Substitutions in a minibinder against ribosomal protein uL18

The target was large ribosomal subunit protein uL18 from Heliobacterium modesticaldum.

Target sequence: MIKKLDRDAARQKKHMRIRKRVKGTEERPRLCVFRSLNHIYAQVVNDVTGRTLVAASSLDGEFKAANVSGGNIEGAKKVGELIAKKALEKGIDKVVFDRGGYIYHGRIAALAEAAREAGLQF

Starting binder: DKEFDEFMEEVFKSFFRANTAFNAAYLGDEDFTPDRLKASLKEMDKDIDKQERLYKKIKDEEQKSEAEELIAQSKRIREEFEELQ

Backbone model:
Amino acid sequence: MIKKLDRDAARQKKHMRIRKRVKGTEERPRLCVFRSLNHIYAQVVNDVTGRTLVAASSLDGEFKAANVSGGNIEGAKKVGELIAKKALEKGIDKVVFDRGGYIYHGRIAALAEAAREAGLQF
Amino acid sequence: DKEFDEFMEEVFKSFFRANTAFNAAYLGDEDFTPDRLKASLKEMDKDIDKQERLYKKIKDEEQKSEAEELIAQSKRIREEFEELQ
Repeated sequence: MIKKLDRDAARQKKHMRIRKRVKGTEERPRLCVFRSLNHIYAQVVNDVTGRTLVAASSLDGEFKAANVSGGNIEGAKKVGELIAKKALEKGIDKVVFDRGGYIYHGRIAALAEAAREAGLQF
Repeated sequence: DKEFDEFMEEVFKSFFRANTAFNAAYLGDEDFTPDRLKASLKEMDKDIDKQERLYKKIKDEEQKSEAEELIAQSKRIREEFEELQ
């Protein structure tokens, strides 16, 4: 009994992880983010085709010209502004946000909020 | 710094490849088979090998420390993907 319940719980936890994955489409592509200690990246992805539609990061020339760090809130806001600008220039105004394995907090939240303020709907 | 930027671009491409592989596996893509899982793991191993080669070119100690953390993260992602079997 106990061993069976443990196996069933593990299987159900795996199924719940699968159901929580965010899928981007042509109509609403996926805004996903990655971060490191001193850098942050954003991509808008069409998961149907597997193609990145736009990307922005703390490595971009436009980011470096702003003279801010990718390791703090200010840098995250700048990348949020840049990804939104690039998306809107391509006619992408609606996305689904994928925080990945990150908590919606700190730099992740700052990026998302700046992207919304710059005009992305999600 | 050209060497660190090249490393970071490779890490970025690696994370995108892994993210795409996870989405195909998690969303039940009918084309995702055991052979596709093996191929994805092999690509992740190649990505990690390239990251390690580019890491050797980095001179700045803080950049090396960040790169080491990102390589470790790539290895953890590879291990997590392997557990989908």

All structures and binding effects were predicted by computer, and none was measured.

Mutant 1 made A24R and D29I in the starting binder and far outperformed it in silico. Neither original residue had a steady target contact. R24, on helix 1, hydrogen-bonded to the backbone of the target's D47 and V48 and lay against G50, while I29, in the following loop, settled against target K23, D47 and V48. Both probably helped by engaging the same target loop, though their shares were not separated. This mutant became the incumbent, the design to beat.

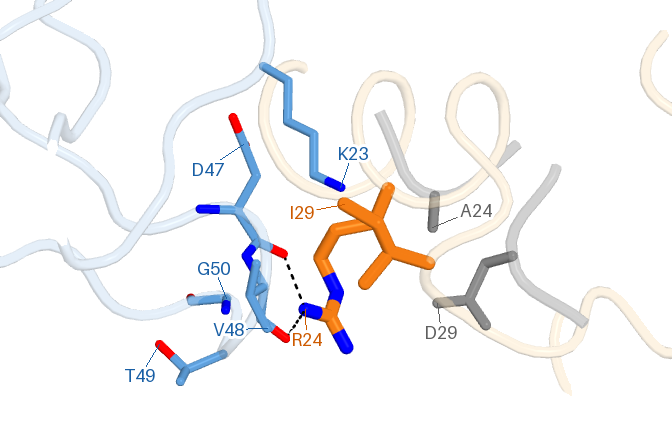
A24R and D29I by target K23 and D47 to G50, with old side chains gray, new ones orange and target residues blue. Each close-up shows one of several predicted models, with close polar atoms joined by dashes; the text counts only contacts that most of the models share.

Mutant 2, with R24L and E83K, was a much poorer predicted binder than the incumbent. Leucine kept contact with target G50, but its side chain cannot donate hydrogen bonds, and those to the D47 and V48 backbone disappeared. On binder helix 3, E83 had formed salt bridges with target K13 and R17, whereas the positively charged lysine found no steady partner. Either loss could have contributed.

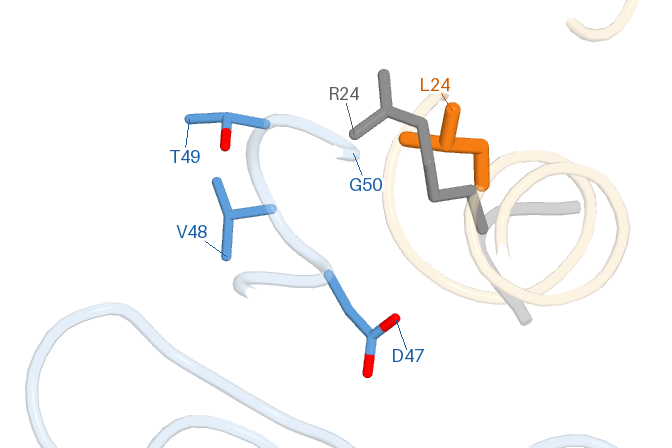
R24L beside target D47, V48, T49 and G50.

Mutant 3 combined N23Y and Y26Q and came out behind in the prediction. The binder's N23 had hydrogen-bonded to target D47 and the backbone of V22. Tyrosine still touched both but bonded to target D98 instead. Binder Y26 had spread across target K14, R17, I18 and R21, while glutamine only grazed K20. The new bond apparently did not repay the lost ones and the lost aromatic surface.

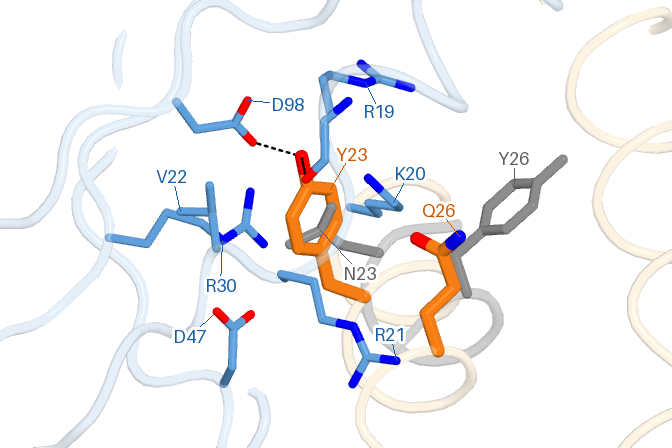
N23Y and Y26Q near target K20, R21, V22, R30, D47 and D98.

In mutant 4, N19W and E83W were predicted to weaken binding sharply. Binder N19 gave up its hydrogen bond to target R30, the tryptophan lying against I18 and F34 instead. W83 exchanged the salt bridges to target K13 and R17 for contact with D8 and Q12. The binder's N23 also lost some contact with R30 and D47, suggesting that the added bulk disturbed its polar neighbors.

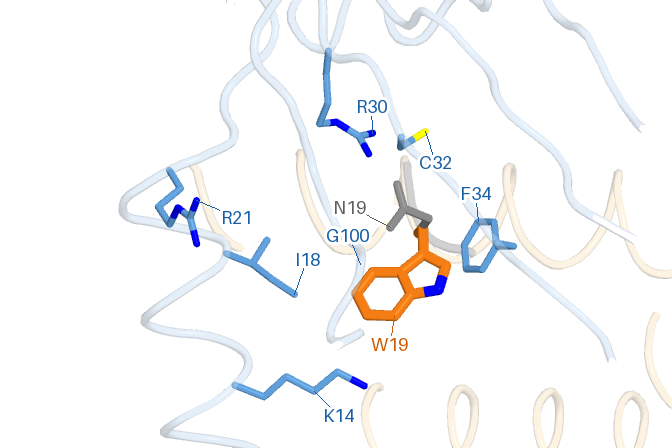
N19W among target I18, R21, R30, C32 and F34.

Mutant 5 carried F16H and L27H, outperformed the incumbent in silico and replaced it. Binder F16 had touched target C32, F34 and Y41 through Q43, whereas histidine hydrogen-bonded to Q43 and T52. H27 kept the leucine's contacts with target R21 and K23, reached V22 and added a hydrogen bond to the R21 backbone. Histidine offers a flat ring that can also hydrogen-bond, which may have suited either site.

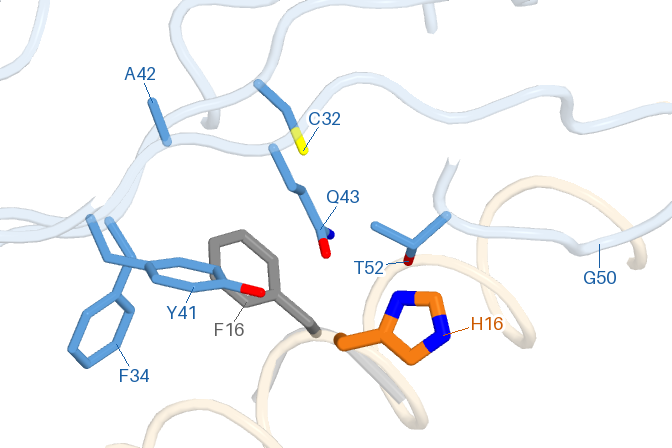
F16H with target C32, F34, Y41, Q43 and T52.

Mutant 6 introduced E9D, N19Q, E66F and E83R, and fell far behind in the prediction. The mutant could not be placed reliably on the target, so its contacts could not be read. In the incumbent, E9 had only brushed target L59, N19 had bonded to R30, E66 to S36 and the N38 backbone, and E83 had paired with R17. Phenylalanine cannot make the glutamate's hydrogen bonds and arginine reverses the charge, but no single cause could be assigned.

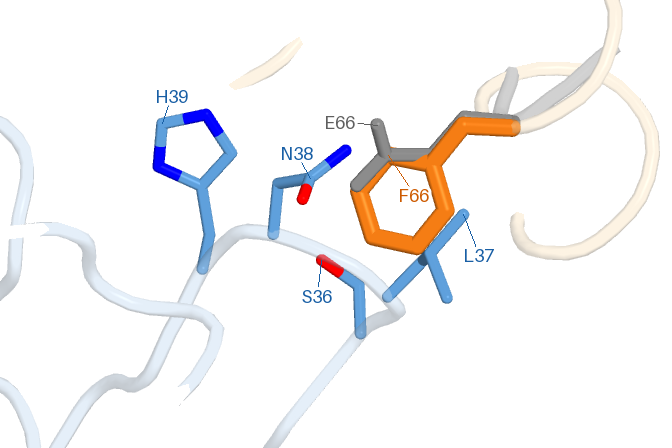
E66F near target S36, L37, N38 and H39, with the mutant laid onto the earlier design's pose.

Mutant 7, the single substitution L84Y, was a better predicted binder and became the incumbent. Near the end of binder helix 3, leucine had touched target I18. Tyrosine kept that contact, extended to H15 and hydrogen-bonded to it through its own backbone. The larger ring probably covered more of this target helix, outweighing the contact lost between binder H27 and target R21.

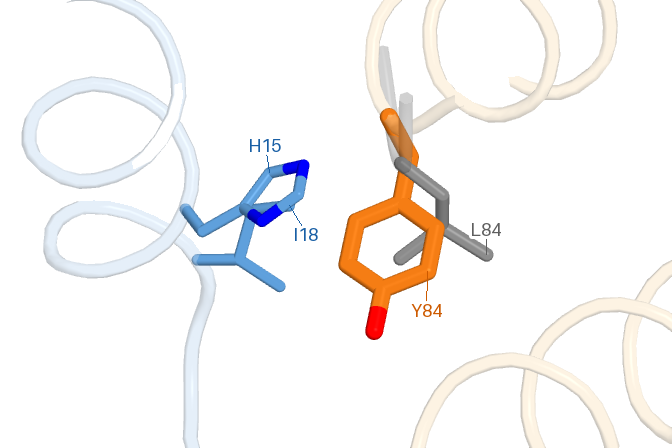
L84Y against target H15 and I18.

Mutant 8 changed only N23T and underperformed in silico. Threonine hydrogen-bonded to target R30, but the asparagine's bonds to D47 and the V22 backbone were gone. An asparagine amide can donate and accept at once, and the shorter, branched threonine apparently could not span the same partners. Being polar was not enough here.

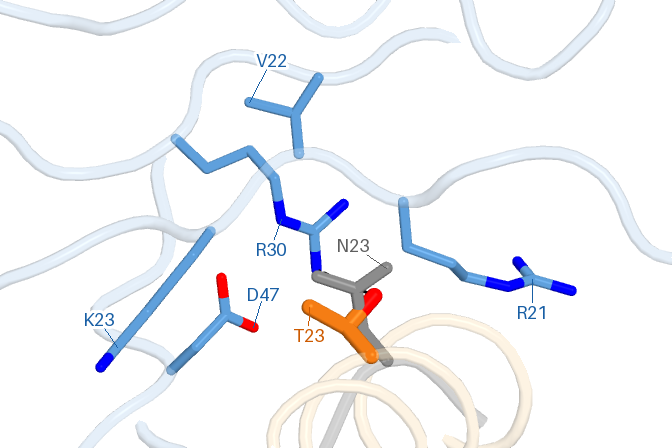
N23T among target R21, V22, K23, R30 and D47.

Mutant 9 brought together D5T, Y26F, I29L and E83P, a set expected to hurt binding badly. T5 lost the aspartate's salt bridge to target K64. F26 kept target R21 but traded I18 and K20 for M16, and L29 no longer reached V48. P83 made a backbone hydrogen bond to target R11, yet the adjacent binder Y84 lost hold of H15 and I18, perhaps because proline distorted the helix end. The cost could not be divided among them.

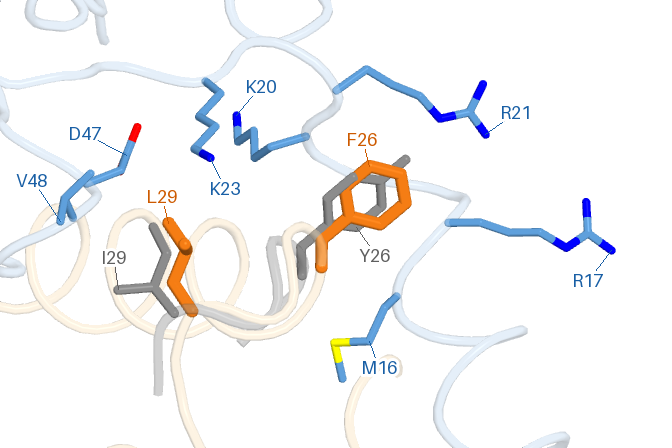
Y26F and I29L near target M16, K20, R21, K23, D47 and V48.

Mutant 10, with F4Y and N19S, was a far poorer predicted binder. The binder adopted a different pose, in which position 4 skimmed target K90 rather than H39, and S19 touched F34 without the asparagine's bond to R30. With the whole binder displaced, these contacts said little about either side chain.

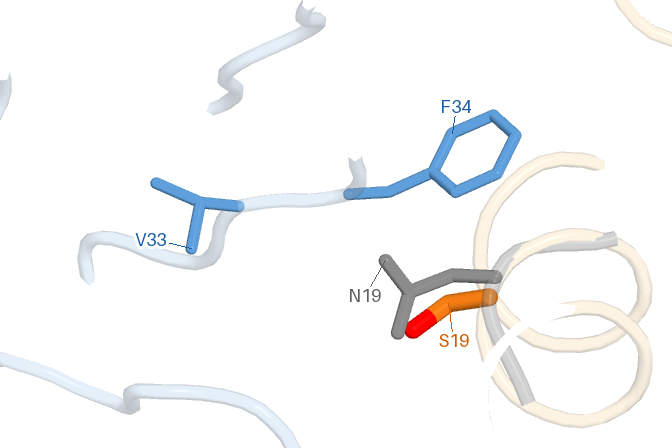
N19S near target V33 and F34, with the old binder laid onto the new pose.

Mutant 11 took N19S alone and came out behind the incumbent in the prediction, though less severely. Serine kept the hydrogen bond to target R30, and the only contact lost was between binder E9 and target L59, so the contacts did not readily explain the decline. The comparison suggested that F4Y had added to the damage in mutant 10.

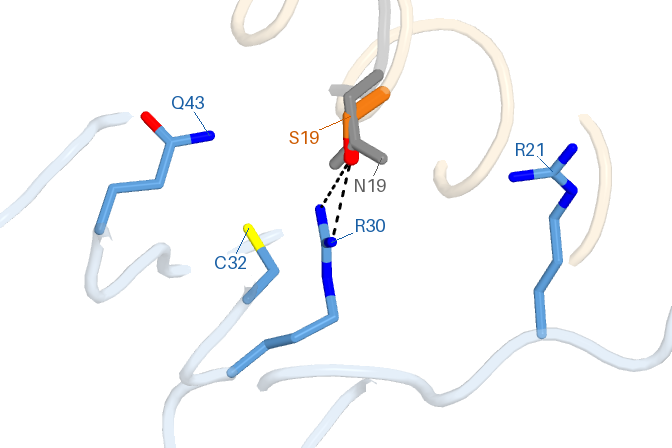
N19S with target R21, R30, C32 and Q43.

Mutant 12 combined M8A, E9D, H16A and F22E, was predicted to strengthen binding and took over as incumbent. E22 formed a salt bridge with target R21, which phenylalanine could only lie against. A8 touched target L59 instead of H39, while D9 largely withdrew from L59. A16 gave up the bonds to target Q43 and T52 and touched F34, and binder F12 gained R35 and H39. The charge pair and a closer fit of helix 1 were both plausible causes. The histidine's bonds at 16 were evidently dispensable in this combination.

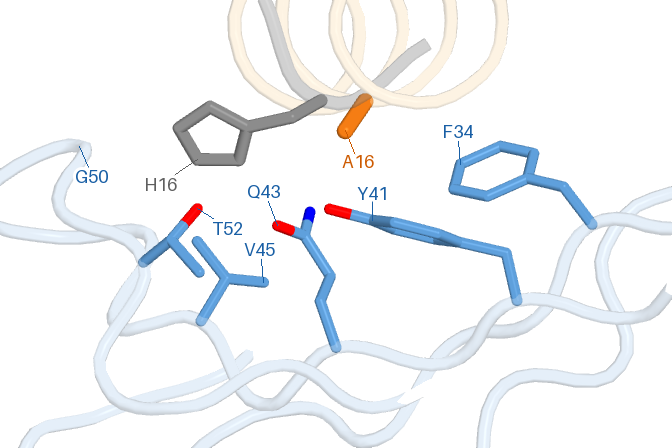
H16A with target F34, Y41, Q43 and T52.

With D5Y and K13W, mutant 13 underperformed by a wide margin in silico. Y5 still touched target L59 but could not form the salt bridge to K64. W13 reached target T52, where the lysine had only brushed Y41. The pose shifted, and binder F12 lost target R35, H39 and L59, so the large rings may have pushed helix 1 out of place.

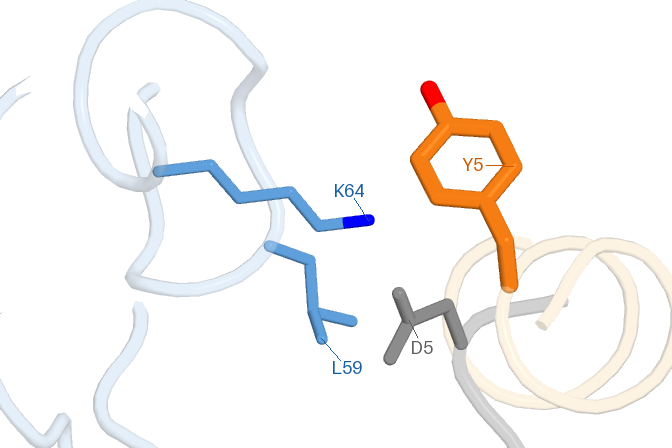
D5Y beside target L59 and K64.

Mutant 14, E83A, left predicted binding essentially unchanged, and the incumbent stayed. The binder's E83 no longer had its earlier salt bridges and only grazed target R11 and H15, while alanine made a backbone hydrogen bond to R11. The glutamate seemed to contribute little in this design, though it might have mattered in earlier ones.

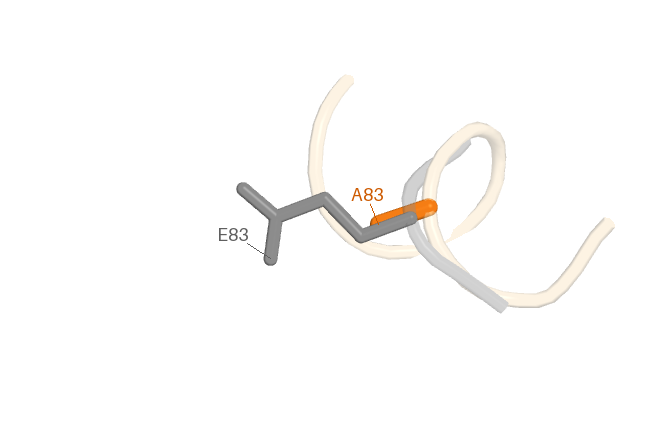
E83A, with no target residue close enough to be drawn.

Mutant 15 paired A16M with N23I and came out far behind in the prediction. M16 touched target Q43 rather than F34. I23 lay against target R21 and D47 but could not hydrogen-bond through its side chain, and binder H27 also lost its bond to the V22 backbone. As with tyrosine and threonine at 23, the bonds to V22 and D47 vanished, although the methionine may have shared the blame.

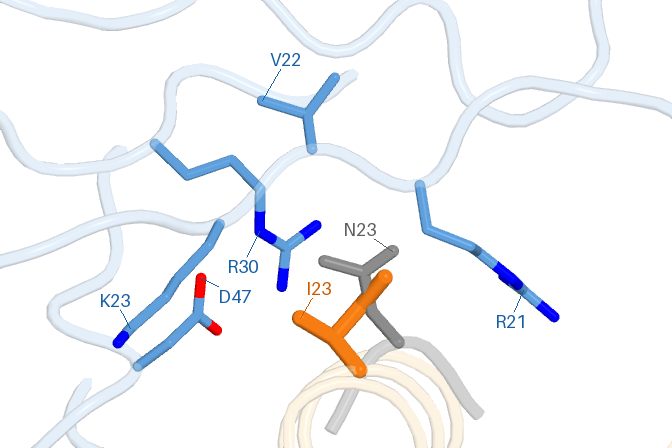
N23I among target R21, V22, K23, R30 and D47.

Mutant 16 carried F15W, Y26E, L37Y and Q85E, together predicted to weaken binding greatly. W15 touched target F34 as phenylalanine had. E26 scarcely reached target R21, whereas tyrosine had covered K13, M16 and R21, so an opposite charge did not appear to replace the ring. Y37, on binder helix 2, had no steady contact, and E85 lost the backbone bond to target R11. Binder H27 also came away from target V22.

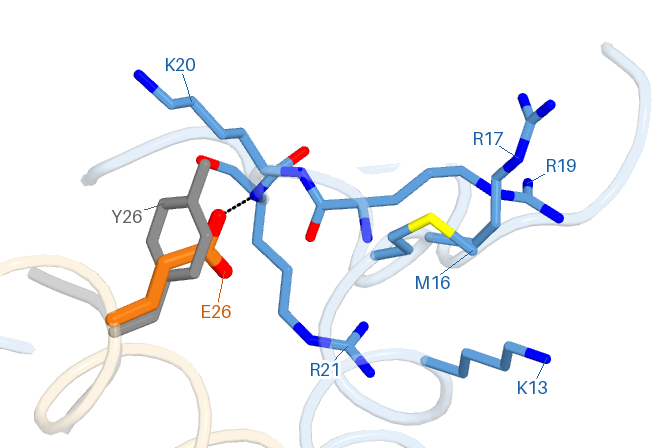
Y26E near target K13, M16, R17, K20 and R21.

Mutant 17, D31M, performed about as well as the incumbent in silico and was not kept. Methionine in the binder loop retained contact with target A9 and added Q12, but binder Y84 lost its backbone bond to Q12. The two effects may have cancelled.

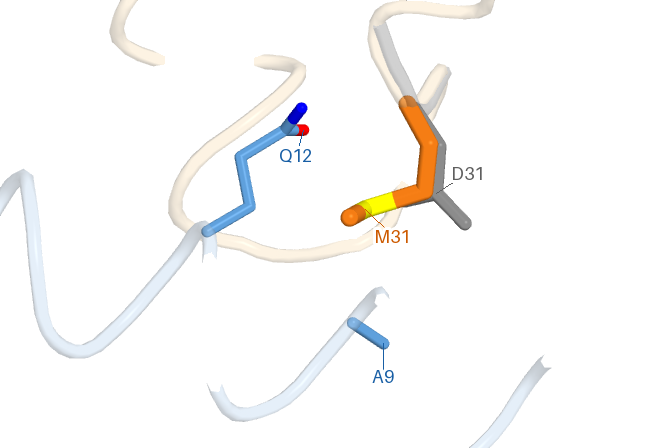
D31M beside target A9 and Q12.

The best design was mutant 12, a far better predicted binder than the start. It carried M8A, E9D, F16A, F22E, A24R, L27H, D29I and L84Y.

Final binder: DKEFDEFADEVFKSFARANTAENRAYHGIEDFTPDRLKASLKEMDKDIDKQERLYKKIKDEEQKSEAEELIAQSKRIREEFEEYQ

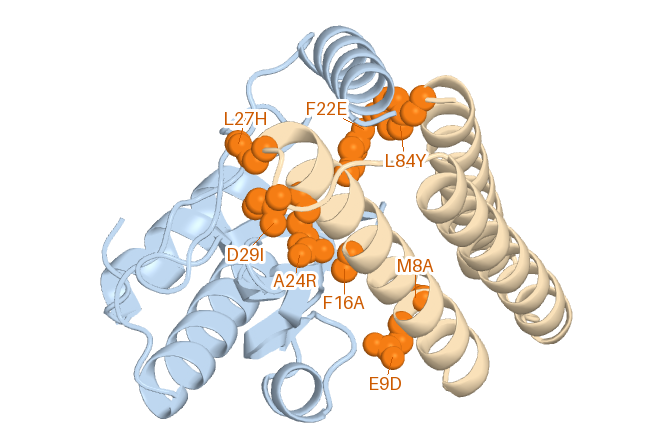
The final complex, with the target pale blue, the binder pale orange and side chains that differ from the start as orange spheres.

The predictions favor a binder whose helix 1 hydrogen-bonds to the target loops at R21 to K23 and D47 to G50. Asparagine at binder 23, bridging target V22 and D47, and asparagine at 19, facing R30, each beat a lone replacement. Arginine at 24 and histidine at 27 bond to exposed target backbone, with isoleucine at 29 alongside and glutamate at 22 pairing with R21, although all arrived with other substitutions.

Aromatic side chains supply much of the remaining modelled contact: binder F12 and F15 around target F34, and Y26 and Y84 along the target helix bearing M16. Alanine suffices at binder 8 and 16. Binder D5 pairs with target K64, and E66 bonds to S36 and N38, but neither was tested alone.

The predictions discourage removing those polar partners, replacing Y26, or adding bulk at binder 4, 5, 13 and 19, with the caveat that most of these changes were made in groups. Single changes at 31 and 83 made little difference to the final design.